Scientist: What surface does this antibody Fv cover on its target, a Toprim domain-containing protein from a Candidatus Aenigmatarchaeota archaeon?

Target: MRRRGKGKTYSIEEHREELMEFLTELKSECVIVEGIKDKRALKIFGFSDVHVLNKKKGLFEFSSEFKGRVLVLTDFDPEGERIAKKLTELLLKVGCKVEREERNKLRRLFLKNKINTVESLRKIFTQKYKSI

Starting design: VH: EVQLQQSGAELVKPGASVKLSCTASGFTDPFNIIHWVKQRPEKGLEWIGRIFEASGSAKYDPKFQDKATITADTSSNTAYLQLSSLTSEDTAVYYCAGVARLSLAYWGQGTTLTVSS VL: DIQMTQSPASLSASVGETVTITCRASGNIGNFLAWYQQKQGKSPQLLVYNADSLADGVPSRFSGSGSGTQYSLKINSLQPEDFGSYYCQHYGTSPYTFGGGTKLEIK

The two are predicted to dock like this:
Amino acid sequence: MRRRGKGKTYSIEEHREELMEFLTELKSECVIVEGIKDKRALKIFGFSDVHVLNKKKGLFEFSSEFKGRVLVLTDFDPEGERIAKKLTELLLKVGCKVEREERNKLRRLFLKNKINTVESLRKIFTQKYKSI
Amino acid sequence: EVQLQQSGAELVKPGASVKLSCTASGFTDPFNIIHWVKQRPEKGLEWIGRIFEASGSAKYDPKFQDKATITADTSSNTAYLQLSSLTSEDTAVYYCAGVARLSLAYWGQGTTLTVSS
Amino acid sequence: DIQMTQSPASLSASVGETVTITCRASGNIGNFLAWYQQKQGKSPQLLVYNADSLADGVPSRFSGSGSGTQYSLKINSLQPEDFGSYYCQHYGTSPYTFGGGTKLEIK
Repeated sequence: MRRRGKGKTYSIEEHREELMEFLTELKSECVIVEGIKDKRALKIFGFSDVHVLNKKKGLFEFSSEFKGRVLVLTDFDPEGERIAKKLTELLLKVGCKVEREERNKLRRLFLKNKINTVESLRKIFTQKYKSI
Repeated sequence: EVQLQQSGAELVKPGASVKLSCTASGFTDPFNIIHWVKQRPEKGLEWIGRIFEASGSAKYDPKFQDKATITADTSSNTAYLQLSSLTSEDTAVYYCAGVARLSLAYWGQGTTLTVSS
Repeated sequence: DIQMTQSPASLSASVGETVTITCRASGNIGNFLAWYQQKQGKSPQLLVYNADSLADGVPSRFSGSGSGTQYSLKINSLQPEDFGSYYCQHYGTSPYTFGGGTKLEIK
């Protein structure tokens, strides 16, 4: 049967694979996350340079510990977005390059997978990425 | 030292199929994403597609959708490009490339395919 | 699908000159753009990733810039080893297409 006038169709599996592929491409980046559960979720995908926000420090002091390129990967809920905006401003002030487009693409991929927290990545992985 | 080693040159007749290989070595962590790129004589680079090894899923440029099949064998760290129904337009050098930091950081040496009657 | 328009197609310059090669994307690709160098008879080699970051081992006379839909590769103080072909590639959305290339010849 010939398809007429239809664009590409996407499955839940296709959205999952797109997100997992992009995370795999980012695994060597320096990444900042909100909590230890977020760090554990990223370790499943092979991330090796993951830093948890220290809530006992001010954001400026925390930001000053970074050099080079940084991906701010706080959650994509209202609080996480506010933290990302402030952290990005501070990281730029201390001379970092902040990977904004990467965060924007992750936001879109999270939306397609119906998640908005980094911890929720555990719901996405296949058997090949499961470590325990 | 990270290396992508490609299979040797091929001389084939029109209408045949060919399967080119790309083997990764020198990694402490195997590549999970391999891209294939075509370069015809005196032409630029054309992206064919890529495979995400973890899922076995391949994606293609639409112009290669019916020409190319990309597969991988995780046990041997090898990716394959199969080209079908060969014509003179398929005469080219074919590269495999590995991803780091989103871009094609590692390139194989290329495989020359000649399609000639 | 996003198309890449690279210019110029060919360029002649002398050793010591500064040259600029440009790529225009048909849609917003953010910073998801790379530049590759290909010398005659060799595989391509990554020069710049994410629009403005130099790959390891690439001389500082190379620099990338741009965002959105407009991107440039600048080569300061050309050296004899810099001639060859240059390609941009986007990786914003599949397919990850290349620009048409620029042949850089030394006068």

Colleague: The heavy chain covers a glutamate-rich helical stretch from E17 to K27, plus Y129. The light chain reaches E101 and E102 on another helix, and loop residues R69 and K97. Numbering is sequential along each chain, and residues not marked heavy or light are the target's. All structures and outcomes here are computed, not measured.

Scientist: Heavy D29 forms a salt bridge with K27, and heavy S55 rests against E17. Would heavy D29G with heavy S55Q improve predicted binding?

Colleague: No, it's a setback. The glutamine reaches E17 and Y129, but the glycine makes no lasting contact. Losing the charge pair may be the cost, though the substitutions aren't separated.

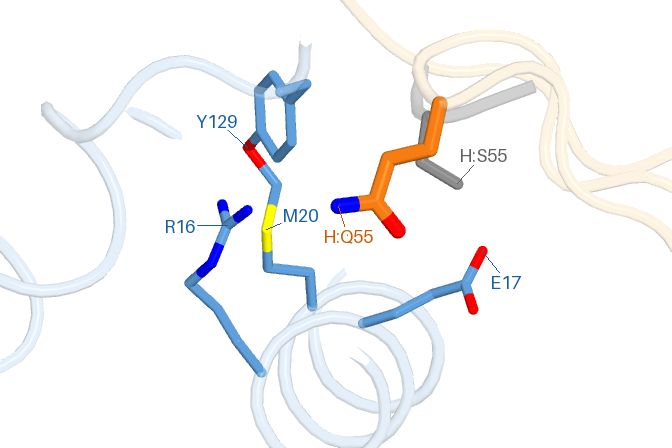
Heavy S55Q near E17, M20 and Y129, with the old side chain gray, the new one orange and target residues blue. Here and below, any dashes link polar atoms that lie close in one sampled model; some don't hold up in repeat predictions, and the text doesn't count them.

Scientist: Heavy I33 sits against E21, T24 and E25, and light S53 hydrogen-bonds to R69. With heavy I33L and light S53R, would the modelled hold be firmer?

Colleague: No, less firm. The leucine loses T24, the arginine lies beside the positive R69, and light D52 loses its salt bridge with K97. Poorer fit and charge repulsion could each contribute.

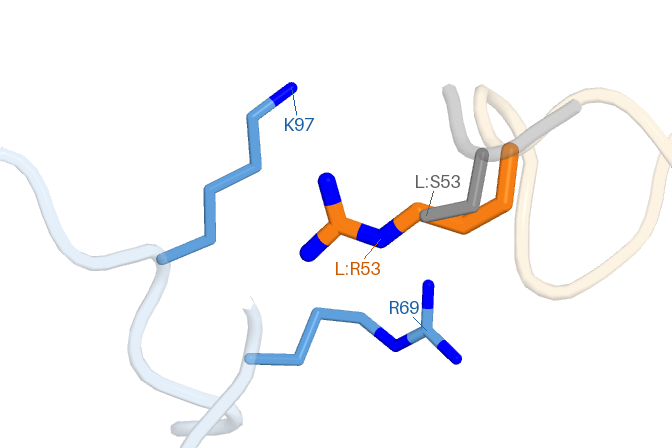
Light S53R with R69 and K97.

Scientist: Heavy F52 contacts M20, E21, T24 and Y129. Is heavy F52L a predicted upgrade or downgrade?

Colleague: An upgrade, and it becomes the best design so far. The leucine keeps only E21, but heavy F31 now meets M20, heavy L102 forms a backbone hydrogen bond with E25, and light Y96 hydrogen-bonds to E21. The smaller side chain probably lets the surrounding loops settle against the helix.

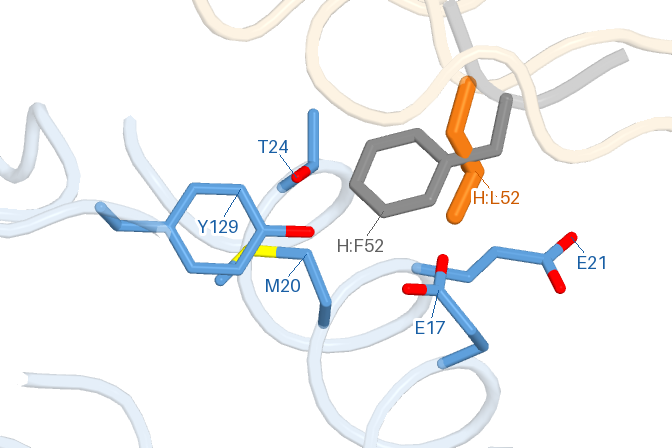
Heavy F52L amid E17, M20, E21, T24 and Y129.

Scientist: Besides that backbone bond, heavy L102 touches F22, E25, L26 and E102. Would switching to heavy L102P improve things?

Colleague: No, the prediction worsens. Proline touches only E25, which heavy I33 now loses. It has neither a backbone NH to donate nor leucine's reach toward the hydrophobic F22 and L26, which may explain the drop.

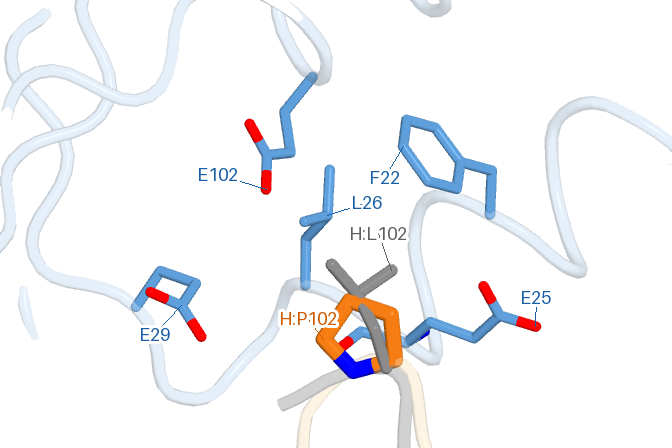
Heavy L102P with F22, E25, L26, E29 and E102.

Scientist: Light G30 only grazes E101. Would light G30Y hold the target more firmly?

Colleague: About as firmly as before, in the model. The ring lies against E101, but covering an exposed glutamate apparently adds little. The glycine stays.

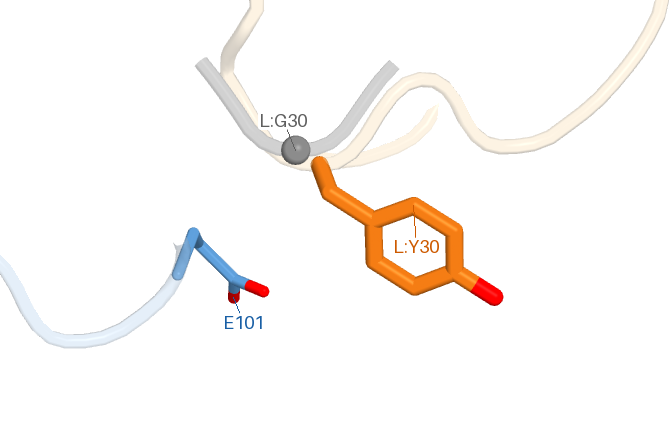
Light G30Y beside E101.

Scientist: In the best design so far, heavy S55 hydrogen-bonds to E17 and touches Y129. Is heavy S55F an upgrade or a downgrade?

Colleague: Neither; it's predicted to be a sideways move. Phenylalanine contacts E17, M20, K128 and I132, perhaps just offsetting the lost hydrogen bond.

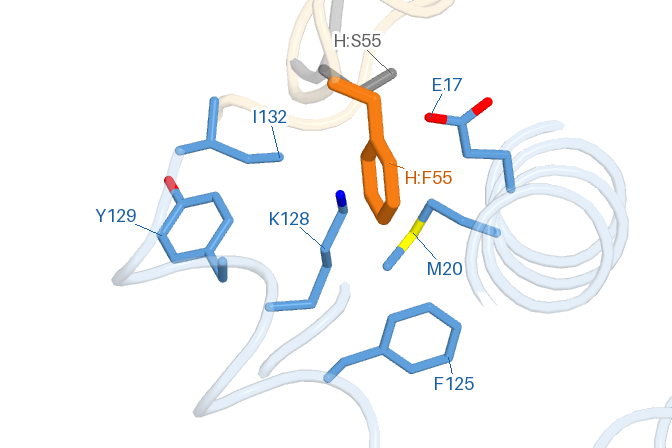
Heavy S55F among E17, M20, K128, Y129 and I132.

Scientist: Heavy I33 still sits on E21, T24 and E25. Would heavy I33F improve on it?

Colleague: No, it's a large predicted setback. The ring touches the same residues, but its neighbors rearrange. Heavy F31 leaves M20 and heavy R50 stops nestling against E21, although heavy K59 gains a salt bridge there. I infer that this spot is sensitive to side-chain shape.

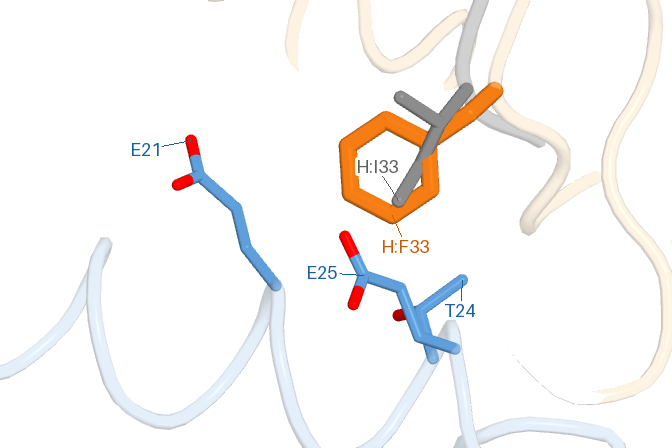
Heavy I33F against E21, T24 and E25.

Scientist: Heavy R101 forms a salt bridge with E29. Would heavy R101N give a firmer hold?

Colleague: No, the computed hold is about the same. The binder adopts a different pose, with the asparagine against K128 and Y129 and hydrogen-bonded to the Y129 backbone. That makes it hard to judge what the salt bridge is worth. The arginine stays.

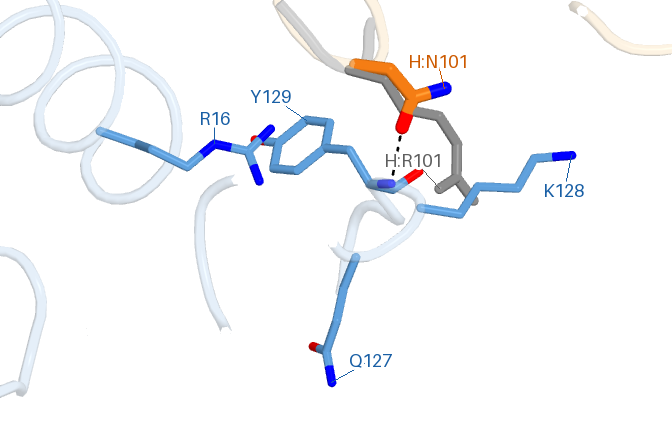
Heavy R101N near Q127, K128 and Y129, with the old binder laid onto the new pose.

Scientist: Light F32 contacts F22, E101, E102 and K105, while heavy I33 covers E21, T24 and E25. Is heavy I33L with light F32Y an upgrade or a downgrade?

Colleague: A large predicted downgrade. The leucine keeps isoleucine's partners, but the tyrosine retains only E102, hydrogen-bonding to it while light N50 loses its own bond there. The hydroxyl may pull the ring out of place. Still, both variants containing heavy I33L fare worse, so I can't blame the tyrosine alone.

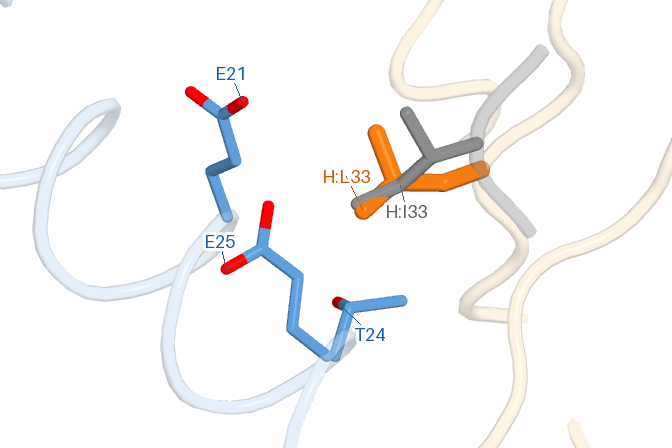
Heavy I33L with E21, T24 and E25.

Scientist: Light G30 skims E101, and light Y96 hydrogen-bonds to E21. Would light G30K with light Y96R improve predicted binding?

Colleague: Yes, and this is now the best design so far, with heavy F52L retained. The arginine forms a salt bridge with E25. The lysine lies against E101, though also near the positive R108, and light F32 loses F22. Added positive charge plausibly suits these acidic patches, but neither substitution can take the credit alone.

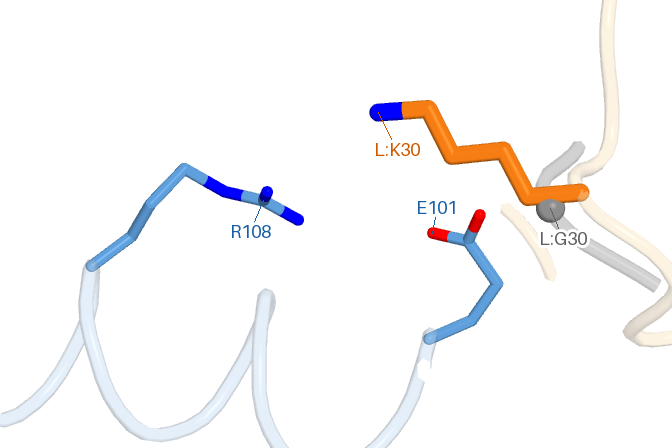
Light G30K with E101 and R108.

Scientist: In that design heavy S55 hydrogen-bonds to E17. Would heavy S55L bind more firmly?

Colleague: No, about as firmly, by prediction. Leucine touches E17 and M20, and heavy L52 also reaches M20, while heavy A54 loses Y129. It looks like another even trade.

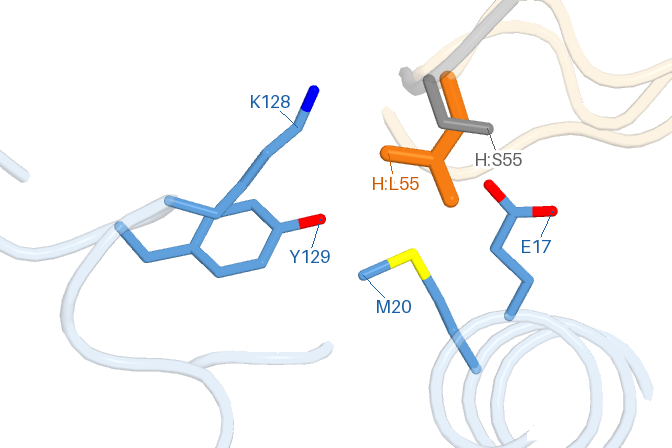
Heavy S55L near E17, M20, K128 and Y129.

Scientist: Heavy S55T would keep a hydroxyl where serine bonds to E17. Upgrade or downgrade?

Colleague: Neither, in the model. Threonine only brushes E17 and K128, so serine's hydrogen bond seems dispensable. The serine stays nonetheless.

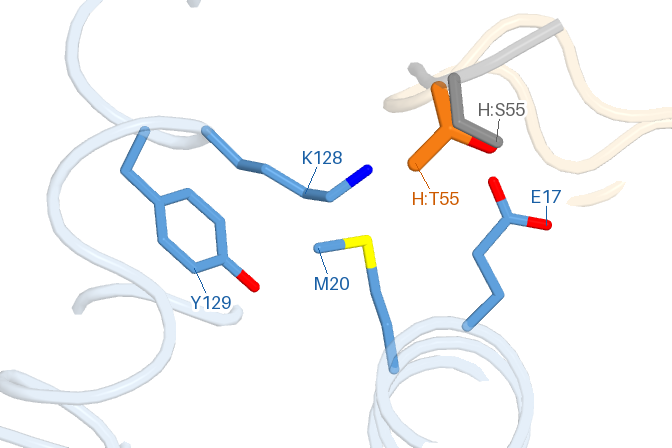
Heavy S55T near E17, M20, K128 and Y129.

Scientist: Light F32 now lies against E101 and E102. Would light F32T be an improvement?

Colleague: No, predicted binding falls sharply. Threonine has no stable contact with the target, and the heavy chain suffers too, with heavy I33 leaving E25 and heavy R101 leaving E29. The phenyl ring probably helps seat both chains.

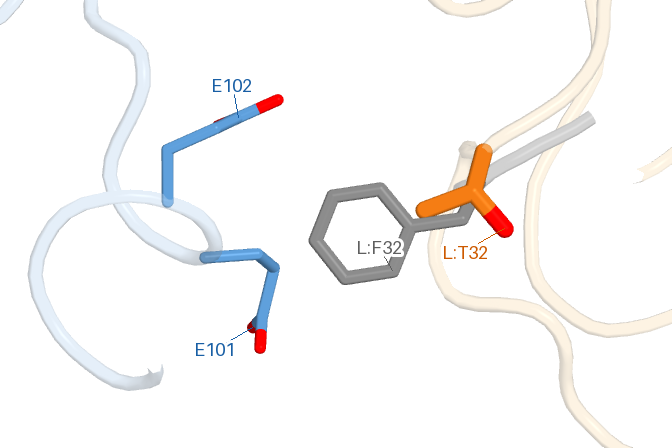
Light F32T with E101 and E102.

Scientist: Heavy N32 grazes T24 and K27. Heavy R101 touches E29 and has a backbone hydrogen bond with E25. With heavy N32Q and heavy R101H, would the hold be firmer?

Colleague: No, it's predicted to be much the same. The glutamine stays just as peripheral, and the histidine hydrogen-bonds to E29 without the backbone bond to E25. Arginine seems replaceable here, but neither substitution is kept.

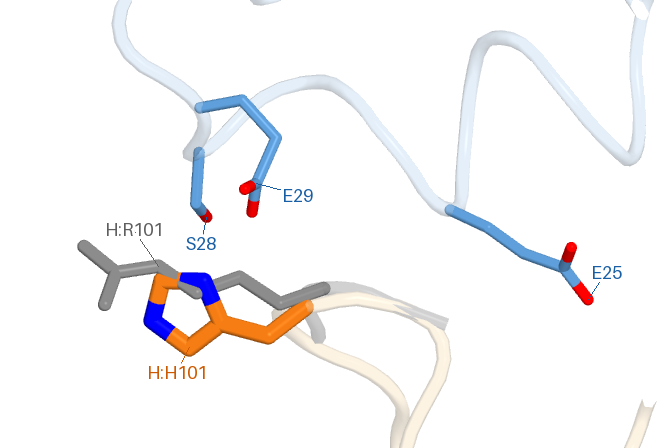
Heavy R101H near E25, S28 and E29.

Scientist: Heavy S55 has its bond to E17, and light G92 has no persistent contact. Is heavy S55T with light G92Y an upgrade or a downgrade?

Colleague: Neither; the prediction is level. The threonine touches Y129, and the tyrosine just brushes K105 and R108, probably too lightly to matter. Light R96 gains a salt bridge with E21, with no overall benefit.

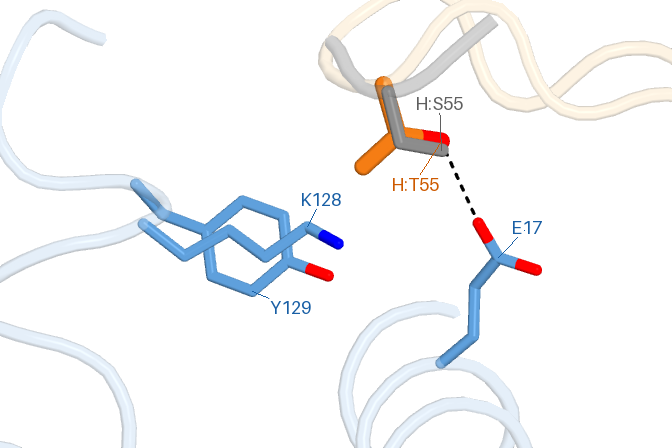
Heavy S55T with E17, K128 and Y129.

Scientist: Which design is best overall?

Colleague: The one carrying heavy F52L, light G30K and light Y96R. Its predicted binding is far better than the starting design's, and its interface is modelled with confidence.

Final design: VH: EVQLQQSGAELVKPGASVKLSCTASGFTDPFNIIHWVKQRPEKGLEWIGRILEASGSAKYDPKFQDKATITADTSSNTAYLQLSSLTSEDTAVYYCAGVARLSLAYWGQGTTLTVSS VL: DIQMTQSPASLSASVGETVTITCRASGNIKNFLAWYQQKQGKSPQLLVYNADSLADGVPSRFSGSGSGTQYSLKINSLQPEDFGSYYCQHYGTSPRTFGGGTKLEIK

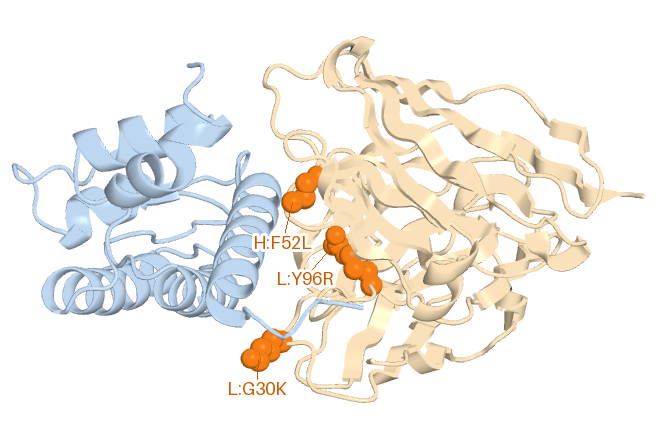
The whole final complex, with the target pale blue, the binder pale orange and side chains that differ from the start as orange spheres.

Scientist: So what does this target want from a binder?

Colleague: The predictions favor well-fitted nonpolar side chains at the center: isoleucine at heavy 33 over E21, T24 and E25, leucine rather than phenylalanine at heavy 52, leucine at heavy 102 reaching F22 and L26, and phenylalanine at light 32 against E101 and E102.

Around them, the favored design matches charges. Heavy R50 pairs with E21, light R96 with E25, heavy D29 with K27 and light D52 with K97, while light K30 lies by E101. Heavy 55 tolerates varied side chains, and heavy 101 appears flexible, though asparagine there comes with another pose.

The predictions argue against phenylalanine at heavy 33, proline at heavy 102 and threonine at light 32. With less certainty, since they appear only in paired substitutions, they also disfavor leucine at heavy 33, tyrosine at light 32, removing the acid at heavy 29 and placing an arginine beside R69.